# Designing a minibinder for a Sphingobium winged helix-turn-helix domain-containing protein

Target sequence: MPDLIGRAARLGCPLMIRDLPSAVRLDDLDSGHWRKGCDAAEPILLWQEADDARARTSAILSGADEVIGPWMDRDEALARLIRLSKRPGDRGRRMVLGDLDIDLIAHSARRGGRALGLLAREYELLLHLARHCGRVQSRQTLLQTIWRLGFDPGTNVVQVHISRLRAKLDRGFARPMLHTVRGAGYCLTVAG

Starting binder sequence: SKKKKAKELKEILTELEKLLEKQFKKVKKQIKDSDDDDDDDYNDQILKDMKKQLKKLKKAKKANPDDPKSQKKALQVIQVVFILLEMFYQ

Predicted starting complex, target first:
Amino acid sequence: MPDLIGRAARLGCPLMIRDLPSAVRLDDLDSGHWRKGCDAAEPILLWQEADDARARTSAILSGADEVIGPWMDRDEALARLIRLSKRPGDRGRRMVLGDLDIDLIAHSARRGGRALGLLAREYELLLHLARHCGRVQSRQTLLQTIWRLGFDPGTNVVQVHISRLRAKLDRGFARPMLHTVRGAGYCLTVAG
Amino acid sequence: SKKKKAKELKEILTELEKLLEKQFKKVKKQIKDSDDDDDDDYNDQILKDMKKQLKKLKKAKKANPDDPKSQKKALQVIQVVFILLEMFYQ
């Protein structure tokens, strides 16, 4: 799998960034496209293939929040990713919504003291919905944010992951937190 | 080196088809061997998506490897197949 991912990336297939926080926008520093549609609400993370400190400095001064690349020490890159994932609404190590407790460092969650056992994409999905608590998130938004797809794949990947998350999050609790809003999307609420 | 890129693309498509076919059979066997009826609808949705992408992989392999539109579509199919396979590699 990793070998195929690298080979596809060299042919122009977008990277699948499973280790990055879902609320972080990744773009290519050299493409110039990262400046288009800059949304002040989401951090901008740039991939820089060659270690060019001047280009990196210019990108940061132009609004990029972090730059990483293959030349960077792995622990340093991870530290920058963790720092970038800490937004004003995600202060510290934890996010708490009612009886839901999300650990932003360990990438895990508990509800009512029970560990949820989330897989990586289920955690990313939960975190995104929690950051937008009370607001309906469309299938298209989730595809773009969680899977970073610029097209509709014509699959049930969102529905399947929502179902897996709902089973782990709400099973055994009197008040469900994860709701399907028919025709519009999905929503996480504290009150049920 | 367009010839080299076209060959590499076709090799990637072929390898992904093999991986997806293997995983499709594995999931289909798991459904038959399971006594748990409650999750059948989601397994059916996964199998349907895999079958659809297998058809798209085969179509992409037959397309003109030098056509930029065909190359773009092939890369999109590759990306979707990676997303499906990701559900089984944890």

All structures and binding outcomes here are computed predictions, with no laboratory measurements behind them.

## Helix 2 and the end of helix 3

Round 1. What does Q45→M/Y89→M do to the starting binder?

Result: Predicted affinity is higher, and this becomes the running best. In helix 2, Q45 touched only target N156, while methionine also reaches Q159 and V160, plausibly adding nonpolar packing. In helix 3, M89 keeps tyrosine's contact with target M1. Either substitution could contribute.

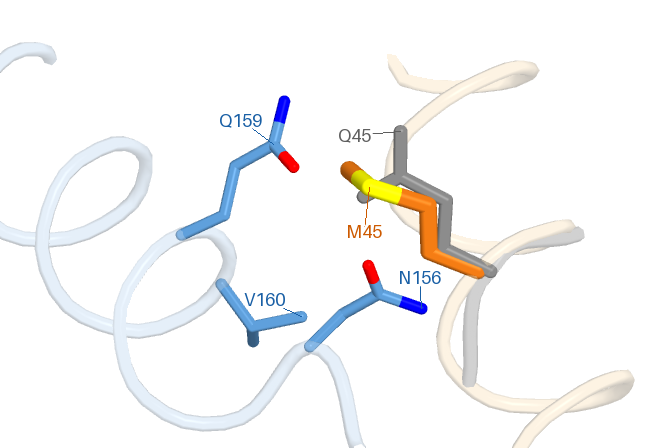
Q45→M near target N156, Q159 and V160, with the old side chain gray, the new one orange and target residues blue. Only one of the repeated predictions is pictured each time, with dashes for its possible hydrogen bonds; the text counts only contacts that most of the models share.

Round 2. How does the binder fare with K10→F/E86→D?

Result: It is expected to bind more weakly than the running best. Position 10, in helix 1, has no lasting target contact either way. In helix 3, aspartate forms salt bridges with target R18 and R121 but loses glutamate's packing against R121, so length may matter alongside charge.

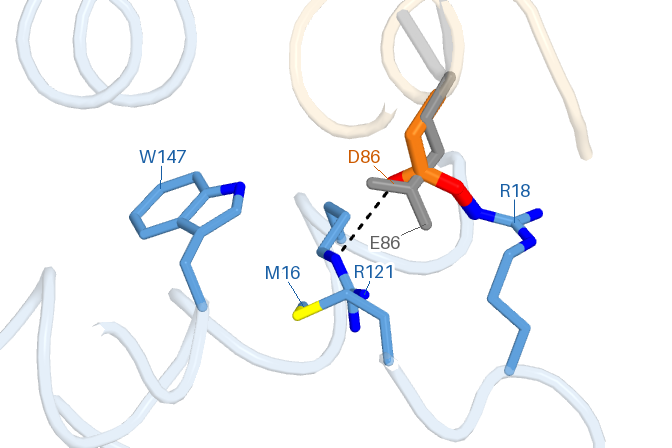
E86→D near target R18 and R121.

Round 3. What follows from Y42→M/Q76→R?

Result: The design scores above the running best and replaces it. Binder M42 lies against target V160 and R164, as tyrosine did, and R76 in helix 3 rests on target F151, as glutamine did. These unchanged partners leave the gain unexplained.

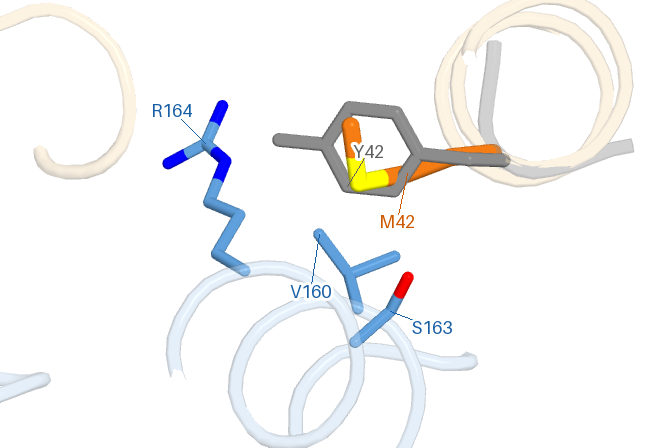
Y42→M near target V160, S163 and R164.

Round 4. What about M50→G/Q53→V, both in helix 2?

Result: Predicted affinity rises, and both substitutions are carried forward. Position 50 makes no regular target contact before or after. Q53 grazed target P153 and T155, while valine grazes only T155. Binder M42 gains contact with target S163, hinting at an indirect shift in how the helix sits.

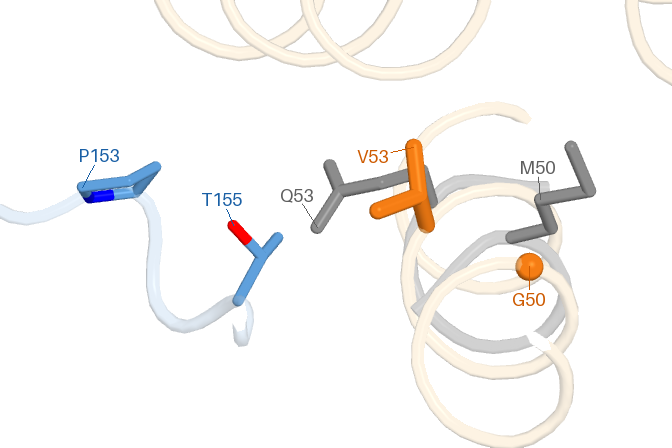
Q53→V and M50→G near target P153 and T155.

## Helix 3 and the binder's tail

Round 5. How does V80→L/Q90→Y affect the design?

Result: A much weaker binder is predicted. L80 keeps valine's contacts with target F151 and P153. At the binder's tail, tyrosine still touches target L119 but loses glutamine's hydrogen bonds to H161 and R164. Added bulk at either position could be the problem.

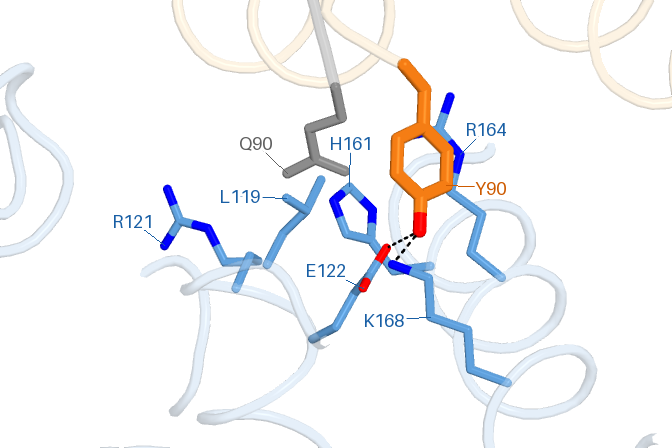
Q90→Y near target L119, H161 and R164.

Round 6. What happens with A60→M/M87→E?

Result: Predicted affinity is about level, so the running best stays. Position 60, in helix 2, remains out of contact. Binder E87 keeps target V160 and H161 but loses the V157 contact and a backbone hydrogen bond to R164. Position 87 appears to tolerate some change.

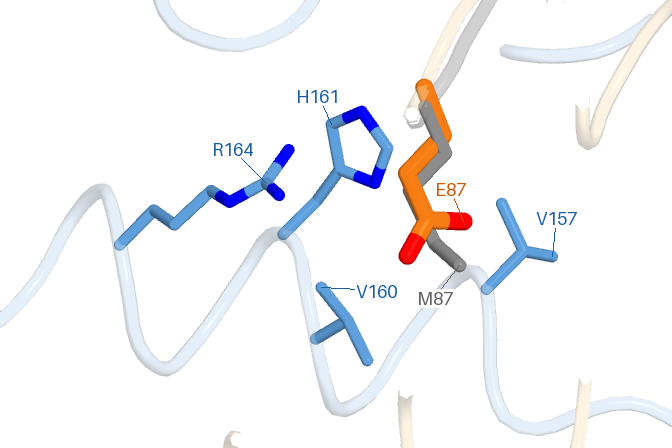
M87→E near target V157, V160, H161 and R164.

Round 7. Does R76→E/Q90→E make a difference?

Result: The design scores about the same as the running best and is not kept. Binder E76 still lies on target F151 despite the charge reversal. E90 keeps the hydrogen bond to target H161 and forms a salt bridge with R164. The substitutions could be neutral or offset each other.

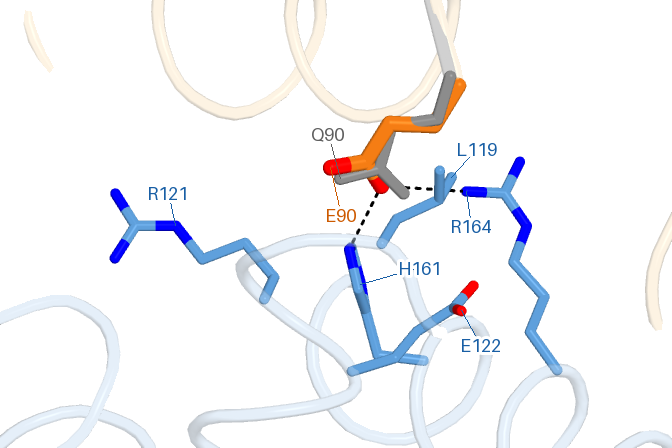
Q90→E near target L119, H161 and R164.

## Helix 1 alongside helix 3

Round 8. What is the effect of L9→A/R76→W?

Result: Predicted affinity is far lower. Shortening binder L9 leaves only a glancing contact with target L11, and binder L16 loses target L4. Tryptophan still meets target F151, but pairing these aromatic rings does not rescue the design.

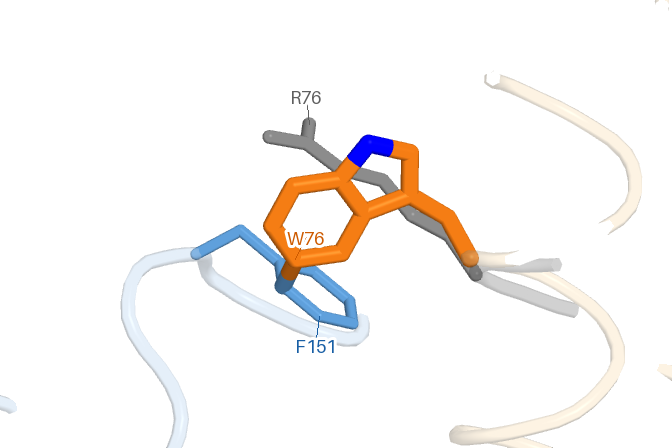
R76→W beside target F151.

Round 9. And E8→V/R76→W?

Result: This design also scores far below the running best. Valine removes binder E8's salt bridge to target R7, binder E15 loses its own bridge to R7, and W76 only brushes target F151. Tryptophan is a shared suspect, though both rounds also disturb helix 1.

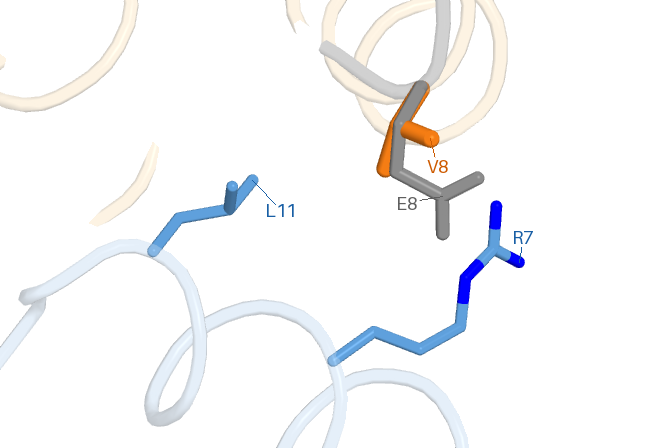
E8→V near target R7 and L11.

Round 10. What comes of E11→K/E86→K?

Result: The binder is expected to be weaker. Its glutamates formed salt bridges with target R7 and R121, respectively. Each lysine now puts positive charge beside an arginine, probably exchanging attraction for repulsion.

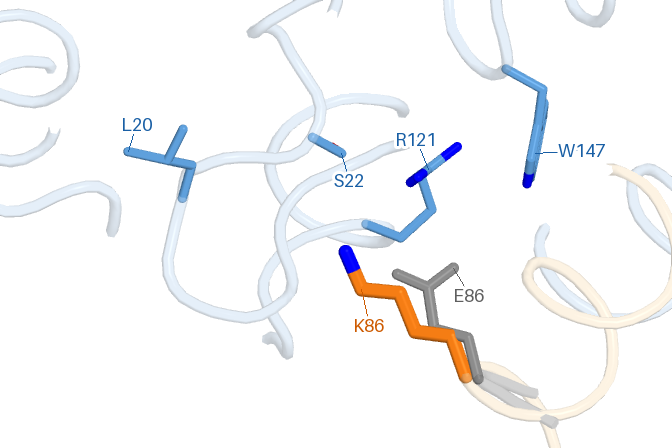
E86→K near target R121 and W147.

Round 11. How does K18→E/Q90→N compare?

Result: Predicted affinity is essentially unchanged, and the running best stands. Position 18, in helix 1, holds no target contact either way. The shorter N90 keeps target L119 but loses the hydrogen bonds to H161 and R164. Those bonds seem dispensable, so their loss alone is unlikely to explain round 5.

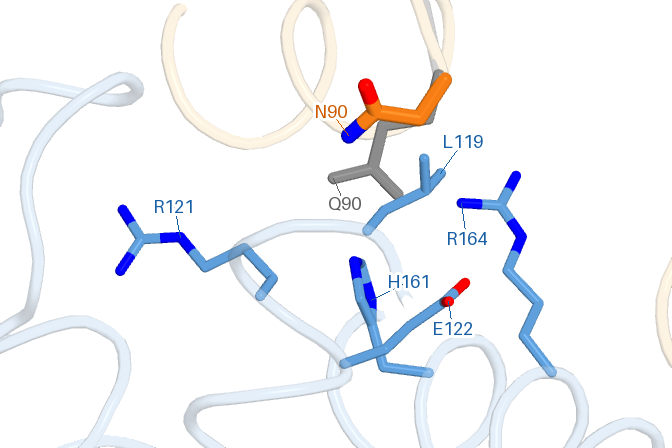
Q90→N near target L119, H161 and R164.

## The contact face of helix 3 and its neighbors

Round 12. What does K52→Q/Q79→F do?

Result: Predicted affinity drops sharply. In helix 2, Q52 preserves lysine's hydrogen bond to the backbone of target G154. F79 keeps glutamine's contacts with target C13, P14, L149 and F151 and adds L15 and M16. Despite those additions, the ring may fit poorly, or losing lysine's charge may hurt.

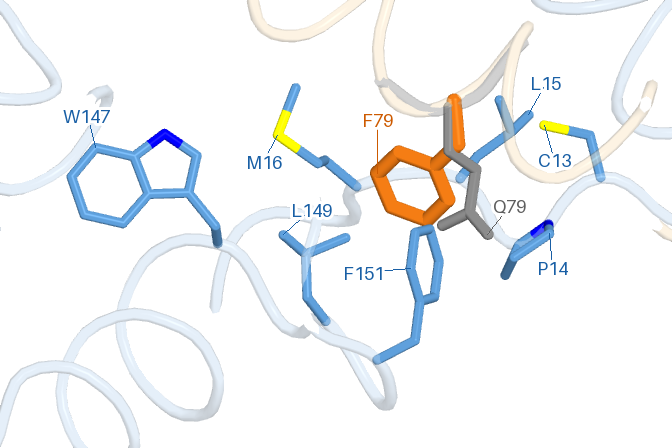
Q79→F near target C13, P14, L15, M16, L149 and F151.

Round 13. Where does L75→Y/E86→R leave the binder?

Result: It scores far below the running best. Y75 keeps leucine's contact with target L11, adds a hydrogen bond to its backbone and reaches C13, while binder Q79 loses C13 and L149. R86 gives up the salt bridge to target R121 and approaches the like-charged R18. Both displacement and repulsion are plausible causes.

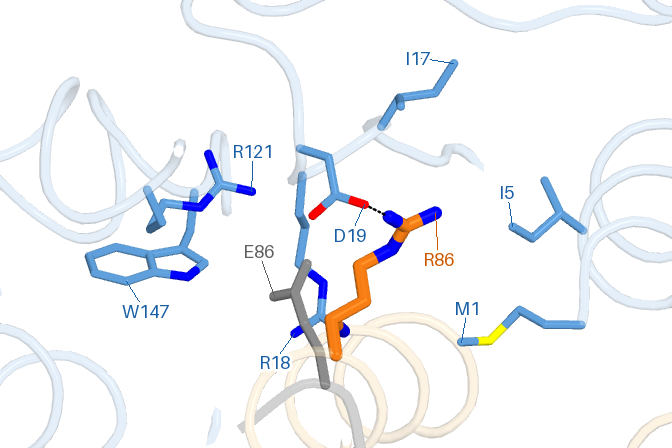
E86→R near target R18 and R121.

Round 14. What changes with F82→N/E86→D?

Result: Predicted affinity is lower. Binder F82 nestled against target M1, L4, I5 and A8, and the small, polar asparagine loses this whole nonpolar patch. D86 keeps the salt bridge to target R121 without the packing. Since aspartate also accompanied a decline in round 2, the ring's share is uncertain.

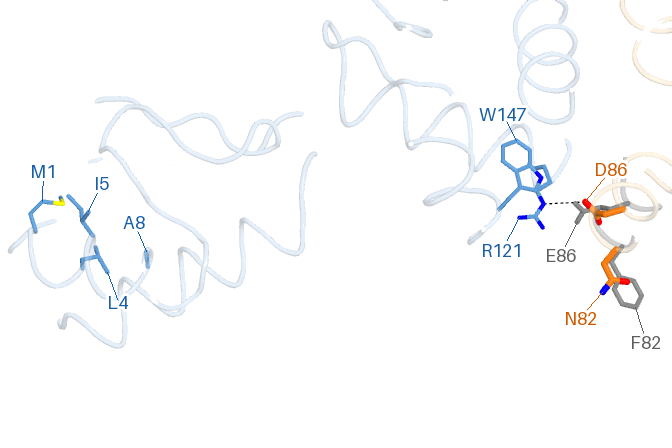
F82→N and E86→D near target M1, L4, I5, A8 and R121.

Round 15. How does Q79→L/V80→S fare?

Result: The design is expected to be a much weaker binder. L79 keeps target P14, L149 and F151 but loses C13. Serine only skims target F151 and P153, probably covering these nonpolar rings less well than valine.

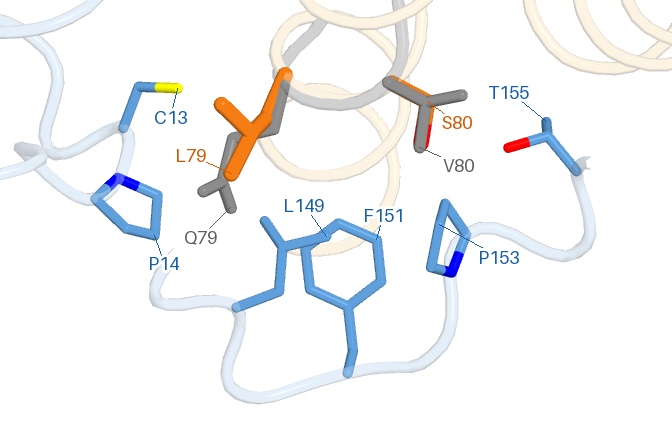
Q79→L and V80→S near target C13, P14, L149, F151 and P153.

Round 16. What about D44→N/R76→Q?

Result: Predicted affinity is much lower. Position 44, in helix 2, has no persistent target contact, and the restored Q76 still touches target F151. The contacts do not explain the drop. Together with round 3, it hints that arginine beats glutamine here, although round 7 argues against needing positive charge.

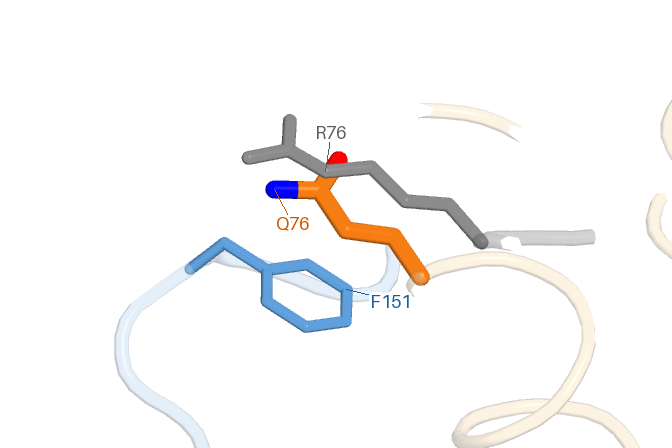
R76→Q beside target F151.

Round 17. What is the outcome of K52→P/M87→L?

Result: The design scores far below the running best. Proline loses the hydrogen bond to target G154 and may distort helix 2. Binder L87 keeps target V157 and H161 but loses V160 and the backbone hydrogen bond to R164. The tolerance seen at position 87 in round 6 makes proline the likelier cause.

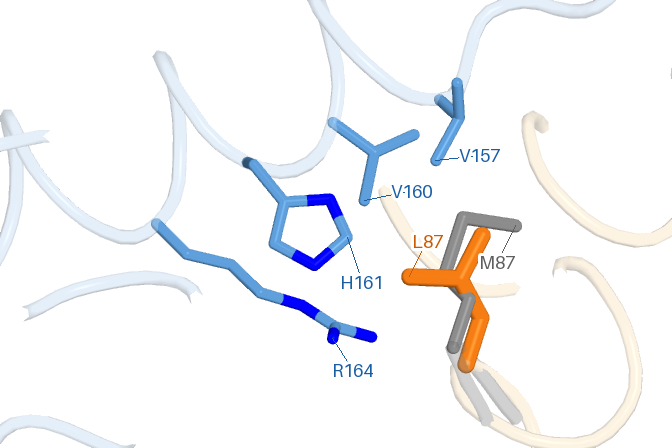
M87→L near target V157, V160, H161 and R164.

## What this target wants from a binder

The overall best design comes from round 4 and carries Y42→M/Q45→M/M50→G/Q53→V/Q76→R/Y89→M. Its predicted affinity is far higher than the starting binder's, and its interface is modelled with confidence.

Final binder sequence: SKKKKAKELKEILTELEKLLEKQFKKVKKQIKDSDDDDDDDMNDMILKDGKKVLKKLKKAKKANPDDPKSQKKALRVIQVVFILLEMFMQ

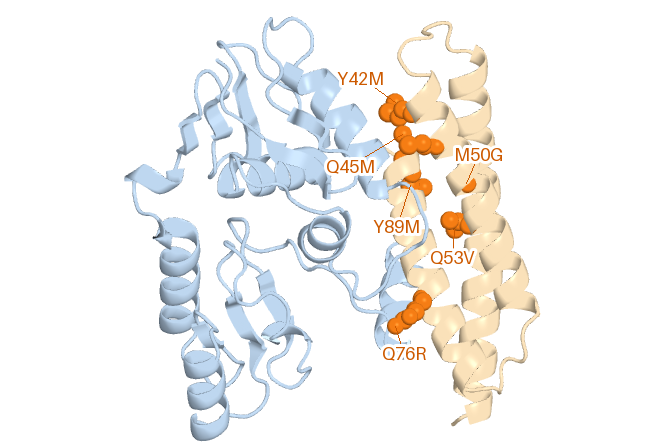
The final complex, with the target pale blue, the binder pale orange and side chains that differ from the start as orange spheres.

The predictions favor nonpolar cover at several sites. Binder M42, M45 and I46 surround target V160, while binder I83 meets target W147, L149 and V157. Binder F82, L85 and M89 gather at the target's N terminus, and binder L9, I12 and L75 contact target L11. Around target F151, the favored binder combination is R76, Q79 and a compact V80.

The preferred polar contacts are binder E8, E11 and E15 facing target R7, and binder E86 facing target R121. Binder D49 and K52 hydrogen-bond to target N156 and G154, respectively. Binder positions 87 and 90 appear more forgiving.

The predictions discourage positive charge at binder positions 11 and 86, shortening E86, tryptophan at 76, large hydrophobic residues at 79, replacing V80 and proline at 52. Because every substitution comes paired with another, these preferences remain inferences.